Biochemist: The target, a DNA-binding protein from Burkholderiales, is: MTDDLARELNEQFVQQFGPILSSAELVKALGYSSMAAYRQAITRDTVPVPLFQIRNRRGRFALARDVAIWLSEQRRSATMGGSARSTNDAK

The starting nanobody, numbered sequentially along its chain, is: EVQLVESGGGQVETGGSLRLSCQASGSVLDSGFMAWFRQRPGKEREFVATILTGFGITTYGSSVKGRFTISRDNAKSTVYLQMNSLKPEDTAVYYCYAFHDGKKSWGQGTQVTVSS

In silico complex, binder last:
């Protein structure tokens, strides 16, 4: 289930943007409110996917696959633990 | 933190249609994602649909694919779930969910009841 979601997201990312996401795409995909917020996350080493640099290109990049996996984990976490927020063990 | 307000739940006959709405505060539709989850009676919460709000990319759970459509209206800061060809097993509390700016937000839920 989680693997199927990540595969579907990766396929859609690759179709729209290719296998590598740029900073503009990463801001949106990872849910940052601004480029400045994203750059702060880089400085603080809190970006949740691996970032890399490409020779002769500015900024940081990530594999679409890694972003898709991370996104699927966020949704899976909500599915697996969603009822736990109620905190009541009512039958 | 994003505030989410669901509406559009109710009772409908098998084969009918219903449209759920989830209005979000702020600029949550610029980045991150919004989703619908549901909890059927006696079952764990399950994934229904997602929209990556900055791109409009959508994904669906296998049990609703082809019948449900998630969409957005950025002008109204609203995400919709159009539910067609409803079945009794679609009866559940439907929850809106948002991930934005590192934060996870849930709506209060809206009941959908599909009668045979």
């Amino acid at each position: 289930m989680t693997d199927d979601l990540a595969r579907e997201l990766n396929e859609q990312f690759v179709q729209q943007f290719g296998p590598i996401l740029s900073s503009a795409e990463l801001v949106k995909a990872l849910g940052y409110s601004s480029m400045a917020a994203y750059r702060q996350a880089i400085t603080r080493d809190t970006v949740p996917v691996p970032l890399f640099q490409i020779r002769n290109r500015r900024g940081r990049f990530a594999l679409a696959r890694d972003v898709a996996i991370w996104l699927s984990e966020q949704r899976r976490s909500a599915t697996m633990g969603g009822s736990a927020r109620s905190t009541n063990d009512a039958k | 933190e994003v505030q989410l307000v669901e509406s559009g739940g109710g009772q409908v006959e098998t084969g009918g249609s219903l449209r759920l709405s989830c209005q979000a505060s702020g600029s949550v539709l610029d980045s991150g994602f919004m989703a619908w989850f549901r909890q059927r009676p006696g079952k764990e919460r399950e994934f229904v649909a997602t929209i990556l709000t900055g791109f409009g990319i959508t994904t669906y759970g296998s049990s609703v694919k082809g019948r449900f459509t998630i969409s957005r209206d950025n002008a109204k800061s609203t995400v919709y779930l159009q539910m067609n060809s409803l079945k009794p097993e679609d009866t559940a509390v439907y929850y809106c969910y948002a991930f934005h700016d590192g934060k996870k937000s849930w709506g209060q839920g809206t009941q959908v009841t599909v009668s045979s």

Where do they meet?

Structural biologist: On a mostly helical target surface, including hydrophobic L9, F13 and L71, charged K28 and R75, and the G31–S33 loop. All structures and binding effects here come from prediction, not laboratory measurement. Each candidate is compared with the template, the best design so far.

Biochemist: Would G32D, in CDR1, bind weaker or stronger than the template?

Structural biologist: Much weaker, the prediction says. The glycine hydrogen-bonds backbone to backbone with target K28, and aspartate yields no reliable pose. That close approach may leave no room for a side chain.

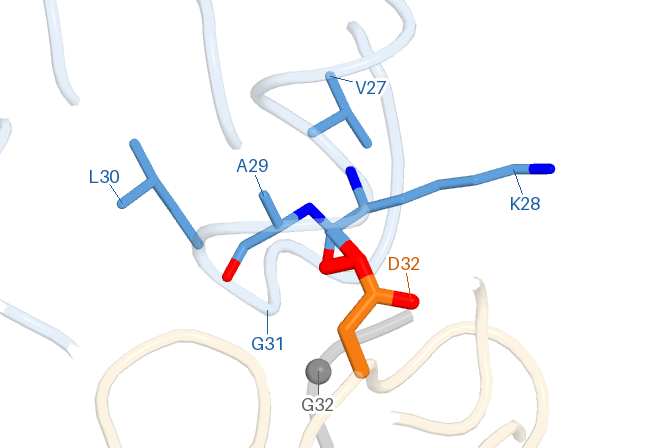
G32D beside target V27–G31, with the old side chain gray, the new orange and target residues blue. Each close-up shows one of several predicted models, with close polar atoms joined by dashes; the text goes by what most predictions agree on, which may be fewer bonds.

Biochemist: Is L52F, in CDR2, an improvement or a regression?

Structural biologist: A predicted regression. Leucine nestles against target L9, F13 and L71. Phenylalanine, perhaps too bulky there, leaves the placement uncertain.

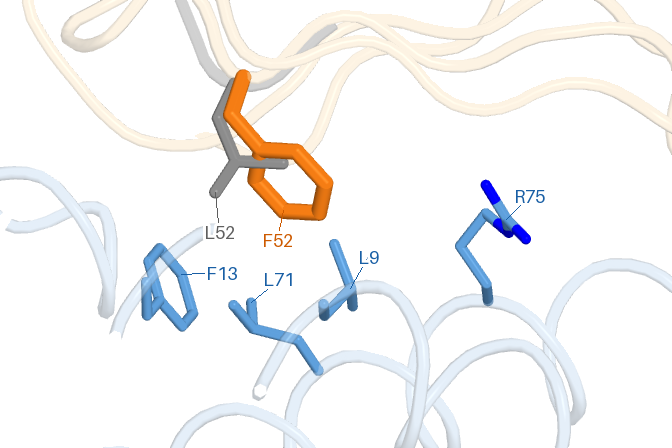
L52F with target L9, F13, L71 and R75.

Biochemist: Does D101L, in CDR3, undermine what the template does well?

Structural biologist: Yes, severely, in the model. Aspartate hydrogen-bonds to target S33 and, through its backbone, to G31. Leucine gives no dependable pose, suggesting this loop prefers a polar neighbor.

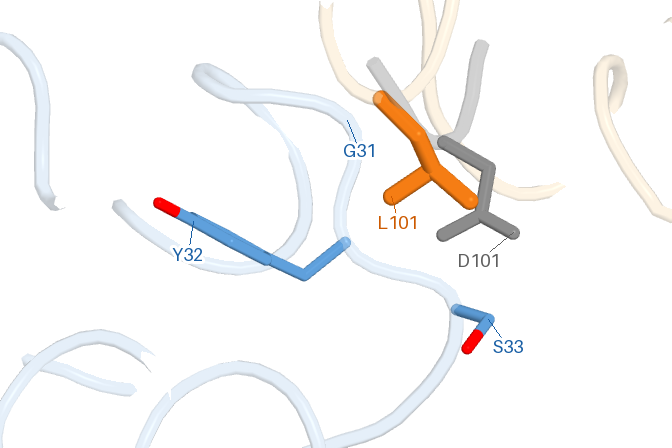
D101L with target G31, Y32 and S33.

Biochemist: Would F33Q, in CDR1, bind weaker or stronger?

Structural biologist: Probably neither; they are predicted roughly equal. The ring's packing against target L71 and Q74 gives way to a hydrogen bond with R75. Binder S31, H100 and D101 gain bonds to the target backbone, while S31 stops resting on K28. These changes may cancel out.

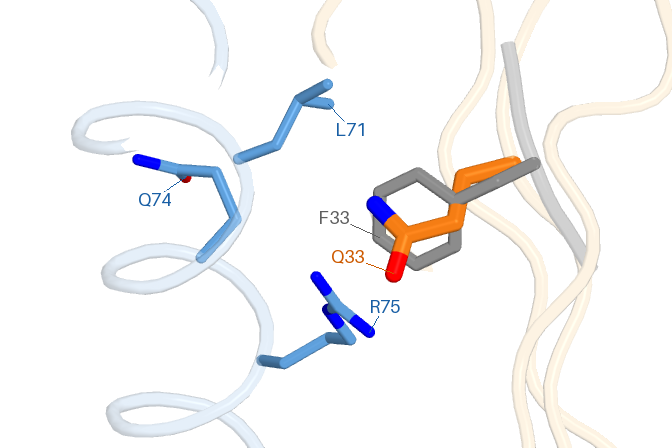
F33Q with target L71, Q74 and R75.

Biochemist: Is T50D in CDR2 with K104R in CDR3 an improvement or a regression?

Structural biologist: A predicted improvement, and the new template. Threonine only grazes target R75, whereas aspartate lies against it and forms a salt bridge. Lysine hardly reaches target Q74 and S77, whereas arginine hydrogen-bonds to Q74. Either or both could account for the gain.

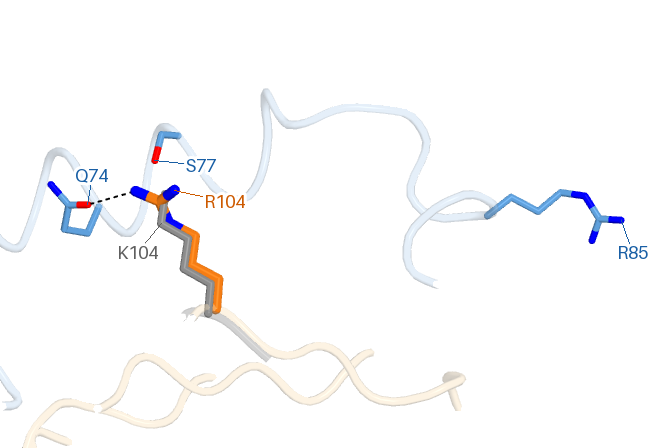
K104R with target Q74, S77 and R85.

Biochemist: Does S31H with F33G, both in CDR1, undermine this template?

Structural biologist: Yes, heavily, as modelled, and no convincing complex emerges. Serine hydrogen-bonds to the backbone of target G31 and Y32, while the ring now covers L71, Q74 and R75. Histidine may crowd the loop, and glycine may leave a gap.

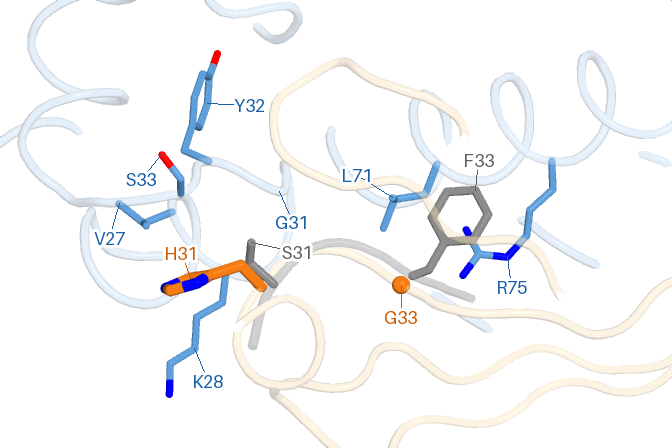
S31H and F33G with target V27, K28, G31–S33, L71 and R75.

Biochemist: Would S31M with F33V bind weaker or stronger?

Structural biologist: Far weaker, by prediction, again without a trustworthy pose. Methionine lacks serine's hydroxyl and valine lacks the ring's reach, but their effects can't be separated.

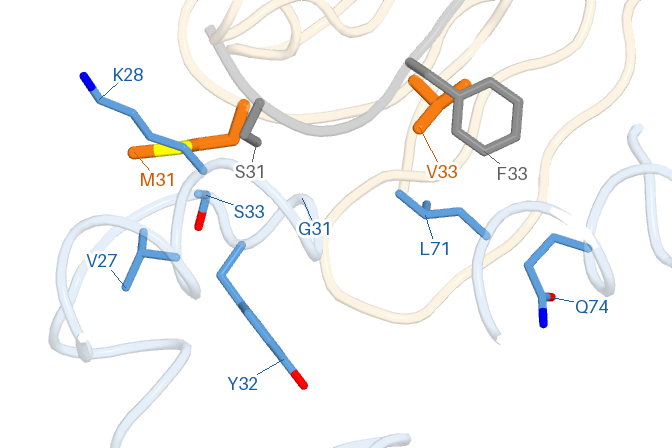
S31M and F33V with target V27, K28, G31–S33, L71 and Q74.

Biochemist: Is S31T alone an improvement or a regression?

Structural biologist: A computed regression. Threonine keeps the bonds to target G31 and Y32 and adds packing on V27 and Y32, so the contacts don't explain it. Its extra methyl may fit awkwardly.

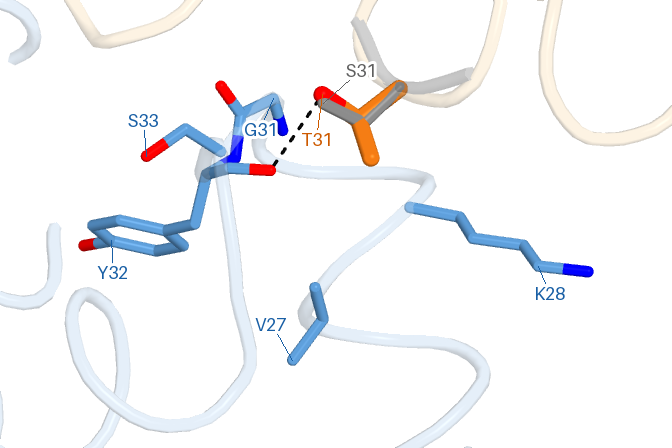
S31T with target V27, K28 and G31–S33.

Biochemist: Does L52P in CDR2 with Y97L in CDR3 undermine the template?

Structural biologist: Yes, by a wide predicted margin, with no settled placement. In the template, L52 meets target F13 and L71, and Y97 leans on A78. Proline could distort CDR2, or the tyrosine ring could be missed.

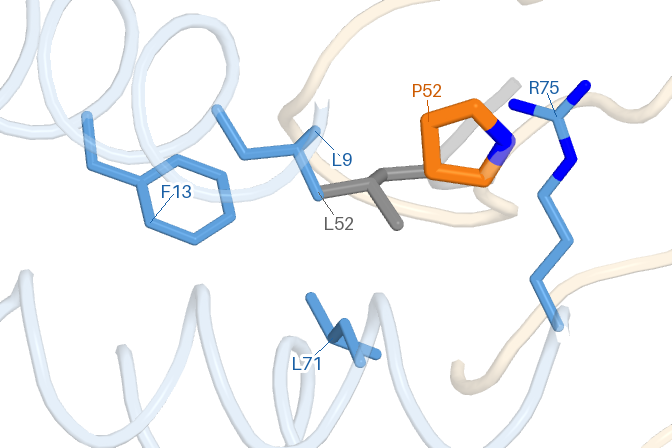
L52P with target L9, F13, L71 and R75.

Biochemist: Would G32E bind weaker or stronger?

Structural biologist: Much weaker, the model expects. Like aspartate, glutamate gives no reliable pose, despite the positive target K28 nearby. Glycine's size or flexibility seems to matter more than a possible charge pair.

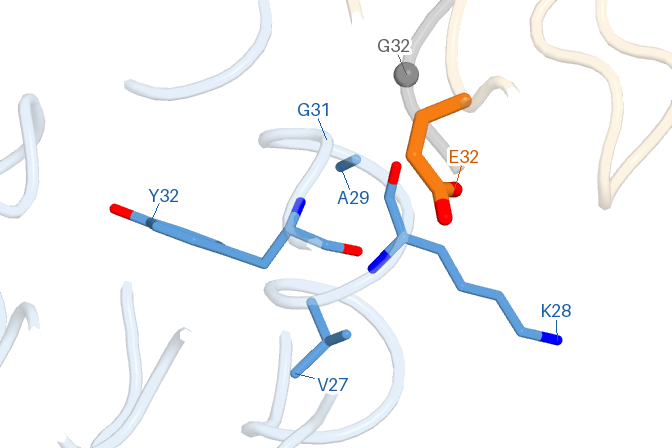
G32E, laid onto the earlier design's pose, with target V27–A29, G31 and Y32.

Biochemist: Is D30S with F33I, both in CDR1, an improvement or a regression?

Structural biologist: A large predicted regression. Either residue at 30 merely brushes target K28. Isoleucine keeps L71 but loses Q74 and R75. Binder H100 gains contact with target S33, while binder S31 loses its bond to target G31. The reduced coverage at 33 is a plausible cause, though it isn't isolated.

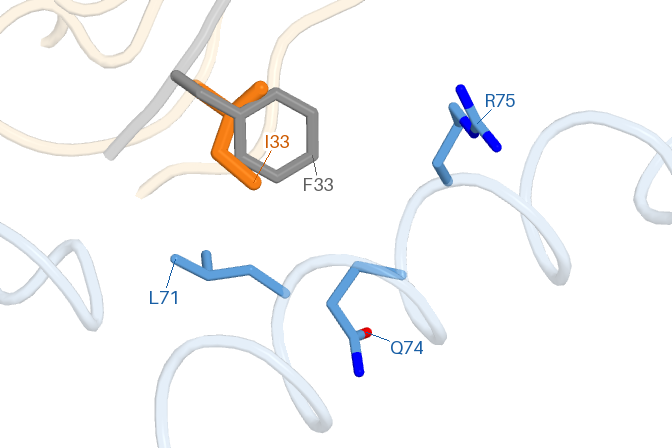
F33I with target L71, Q74 and R75.

Biochemist: Does I57L with T58H, in CDR2, undermine the template?

Structural biologist: Yes, according to the prediction. Leucine retains target Q12 and F13 but loses Q16, and histidine preserves the backbone bond to Q12. Binder S31 again loses its bond to target G31, hinting at a subtle shift in seating.

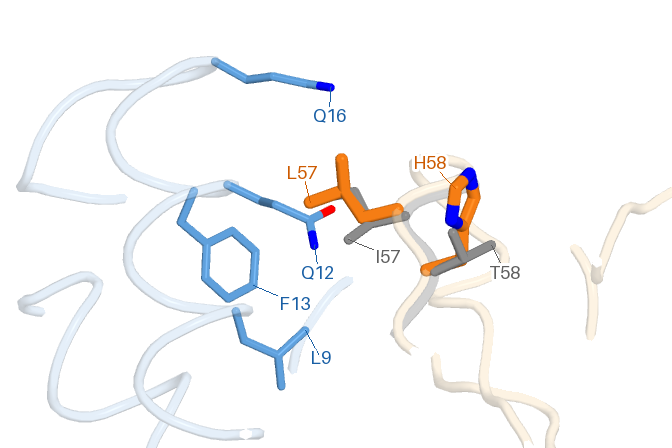
I57L and T58H with target L9, Q12, F13 and Q16.

Biochemist: Would F33Y with F55S, in CDR1 and CDR2, bind weaker or stronger?

Structural biologist: Far weaker, as computed, with the pose unresolved. Binder F55 sits among target F13, F17, E25, K28 and A29, a space serine probably can't fill. The hydroxyl added at 33, where the template meets target L71, Q74 and R75, may also contribute.

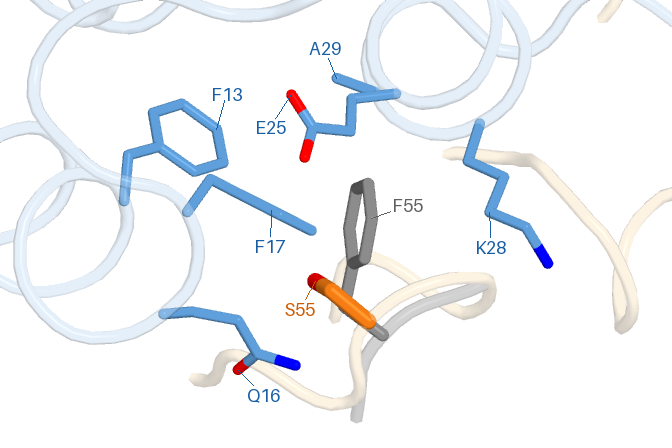
F55S with target F13, Q16, F17, E25, K28 and A29.

Biochemist: Is F55Y an improvement or a regression?

Structural biologist: A large regression in the model. Tyrosine gains a hydrogen bond to the backbone of target E25 but loses F13, and binder S31 loses its bond to target G31. Accommodating the hydroxyl may nudge the binder out of place.

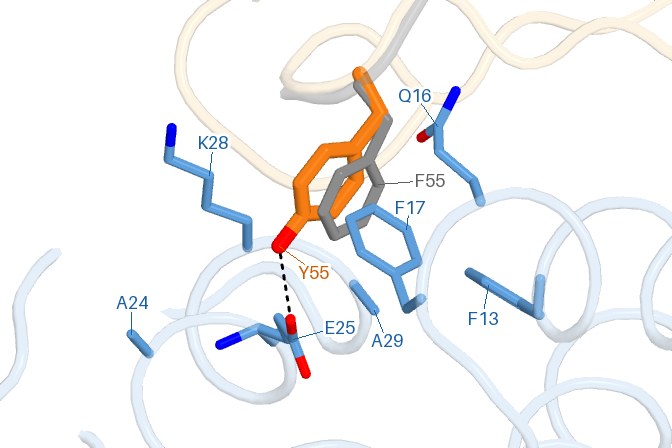
F55Y with target F13, Q16, F17, A24, E25, K28 and A29.

Biochemist: Does F33I with the reversion D50T undermine the template?

Structural biologist: Yes, the predicted loss is large, and no credible pose remains. Both the ring and the aspartate contact target R75, so giving up packing and salt bridge together may leave it poorly held.

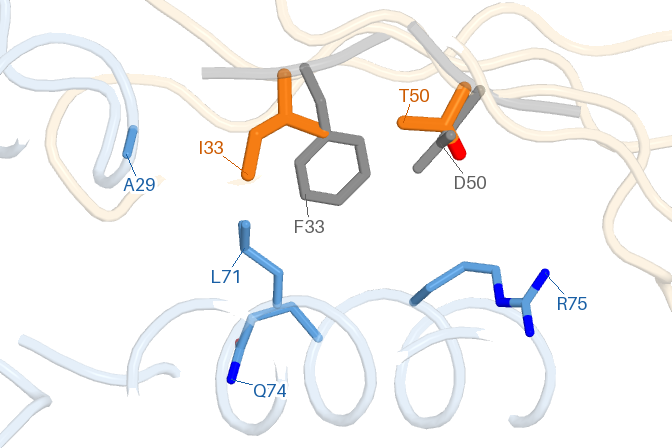
F33I and D50T with target A29, L71, Q74 and R75.

Biochemist: Would F55L bind weaker or stronger?

Structural biologist: Stronger, the model predicts, so it becomes the template. Leucine keeps target F17, E25, K28 and A29 and loses F13. Tyrosine loses F13 too, so that contact can't explain the difference. A compact nonpolar side chain may simply fit better.

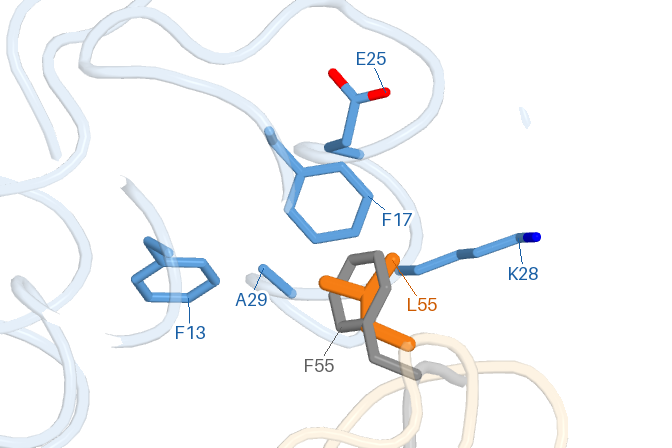
F55L with target F13, F17, E25, K28 and A29.

Biochemist: Which design is best overall?

Structural biologist: The one carrying T50D, F55L and K104R. It is predicted to bind far better than the start, with moderate confidence in its interface: EVQLVESGGGQVETGGSLRLSCQASGSVLDSGFMAWFRQRPGKEREFVADILTGLGITTYGSSVKGRFTISRDNAKSTVYLQMNSLKPEDTAVYYCYAFHDGKRSWGQGTQVTVSS

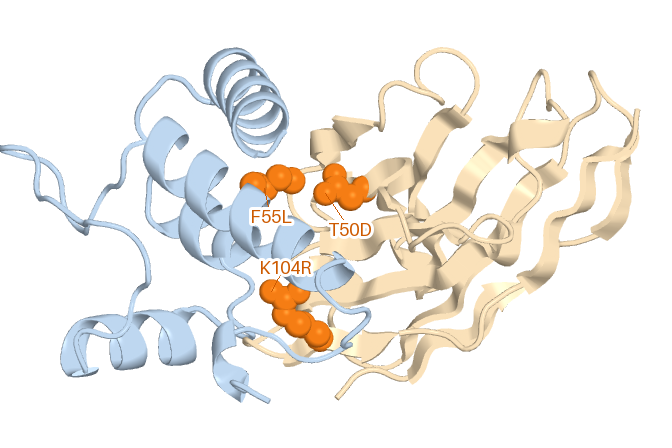
The final complex, target pale blue and binder pale orange, with side chains that differ from the start as orange spheres.

Biochemist: What does this target want from a binder?

Structural biologist: The predictions favor small residues against target K28 and the adjoining loop, namely binder S31 and G32, with polar D101 beside target S33. On the hydrophobic patches they favor binder L52 against F13 and L71, L55 against F17 and A29, and I57 against Q12 and F13.

Around target Q74 and R75, they favor acidic D50 and hydrogen-bonding R104, known only as a pair, plus phenylalanine at 33, although glutamine keeps pace in the starting design. Binder F37, F47, Y97, F99 and W106 line the helix from target W70 to T79, and binder K65 pairs with target E8, though none is varied alone.

They disfavor added bulk at binder positions 31, 32 and 52, leucine at 101 and tyrosine at 55. Candidates with glycine, valine or isoleucine at 33 also fare badly, always alongside another mutation. An extra contact is no guarantee of a predicted gain, and close fit appears to count for more.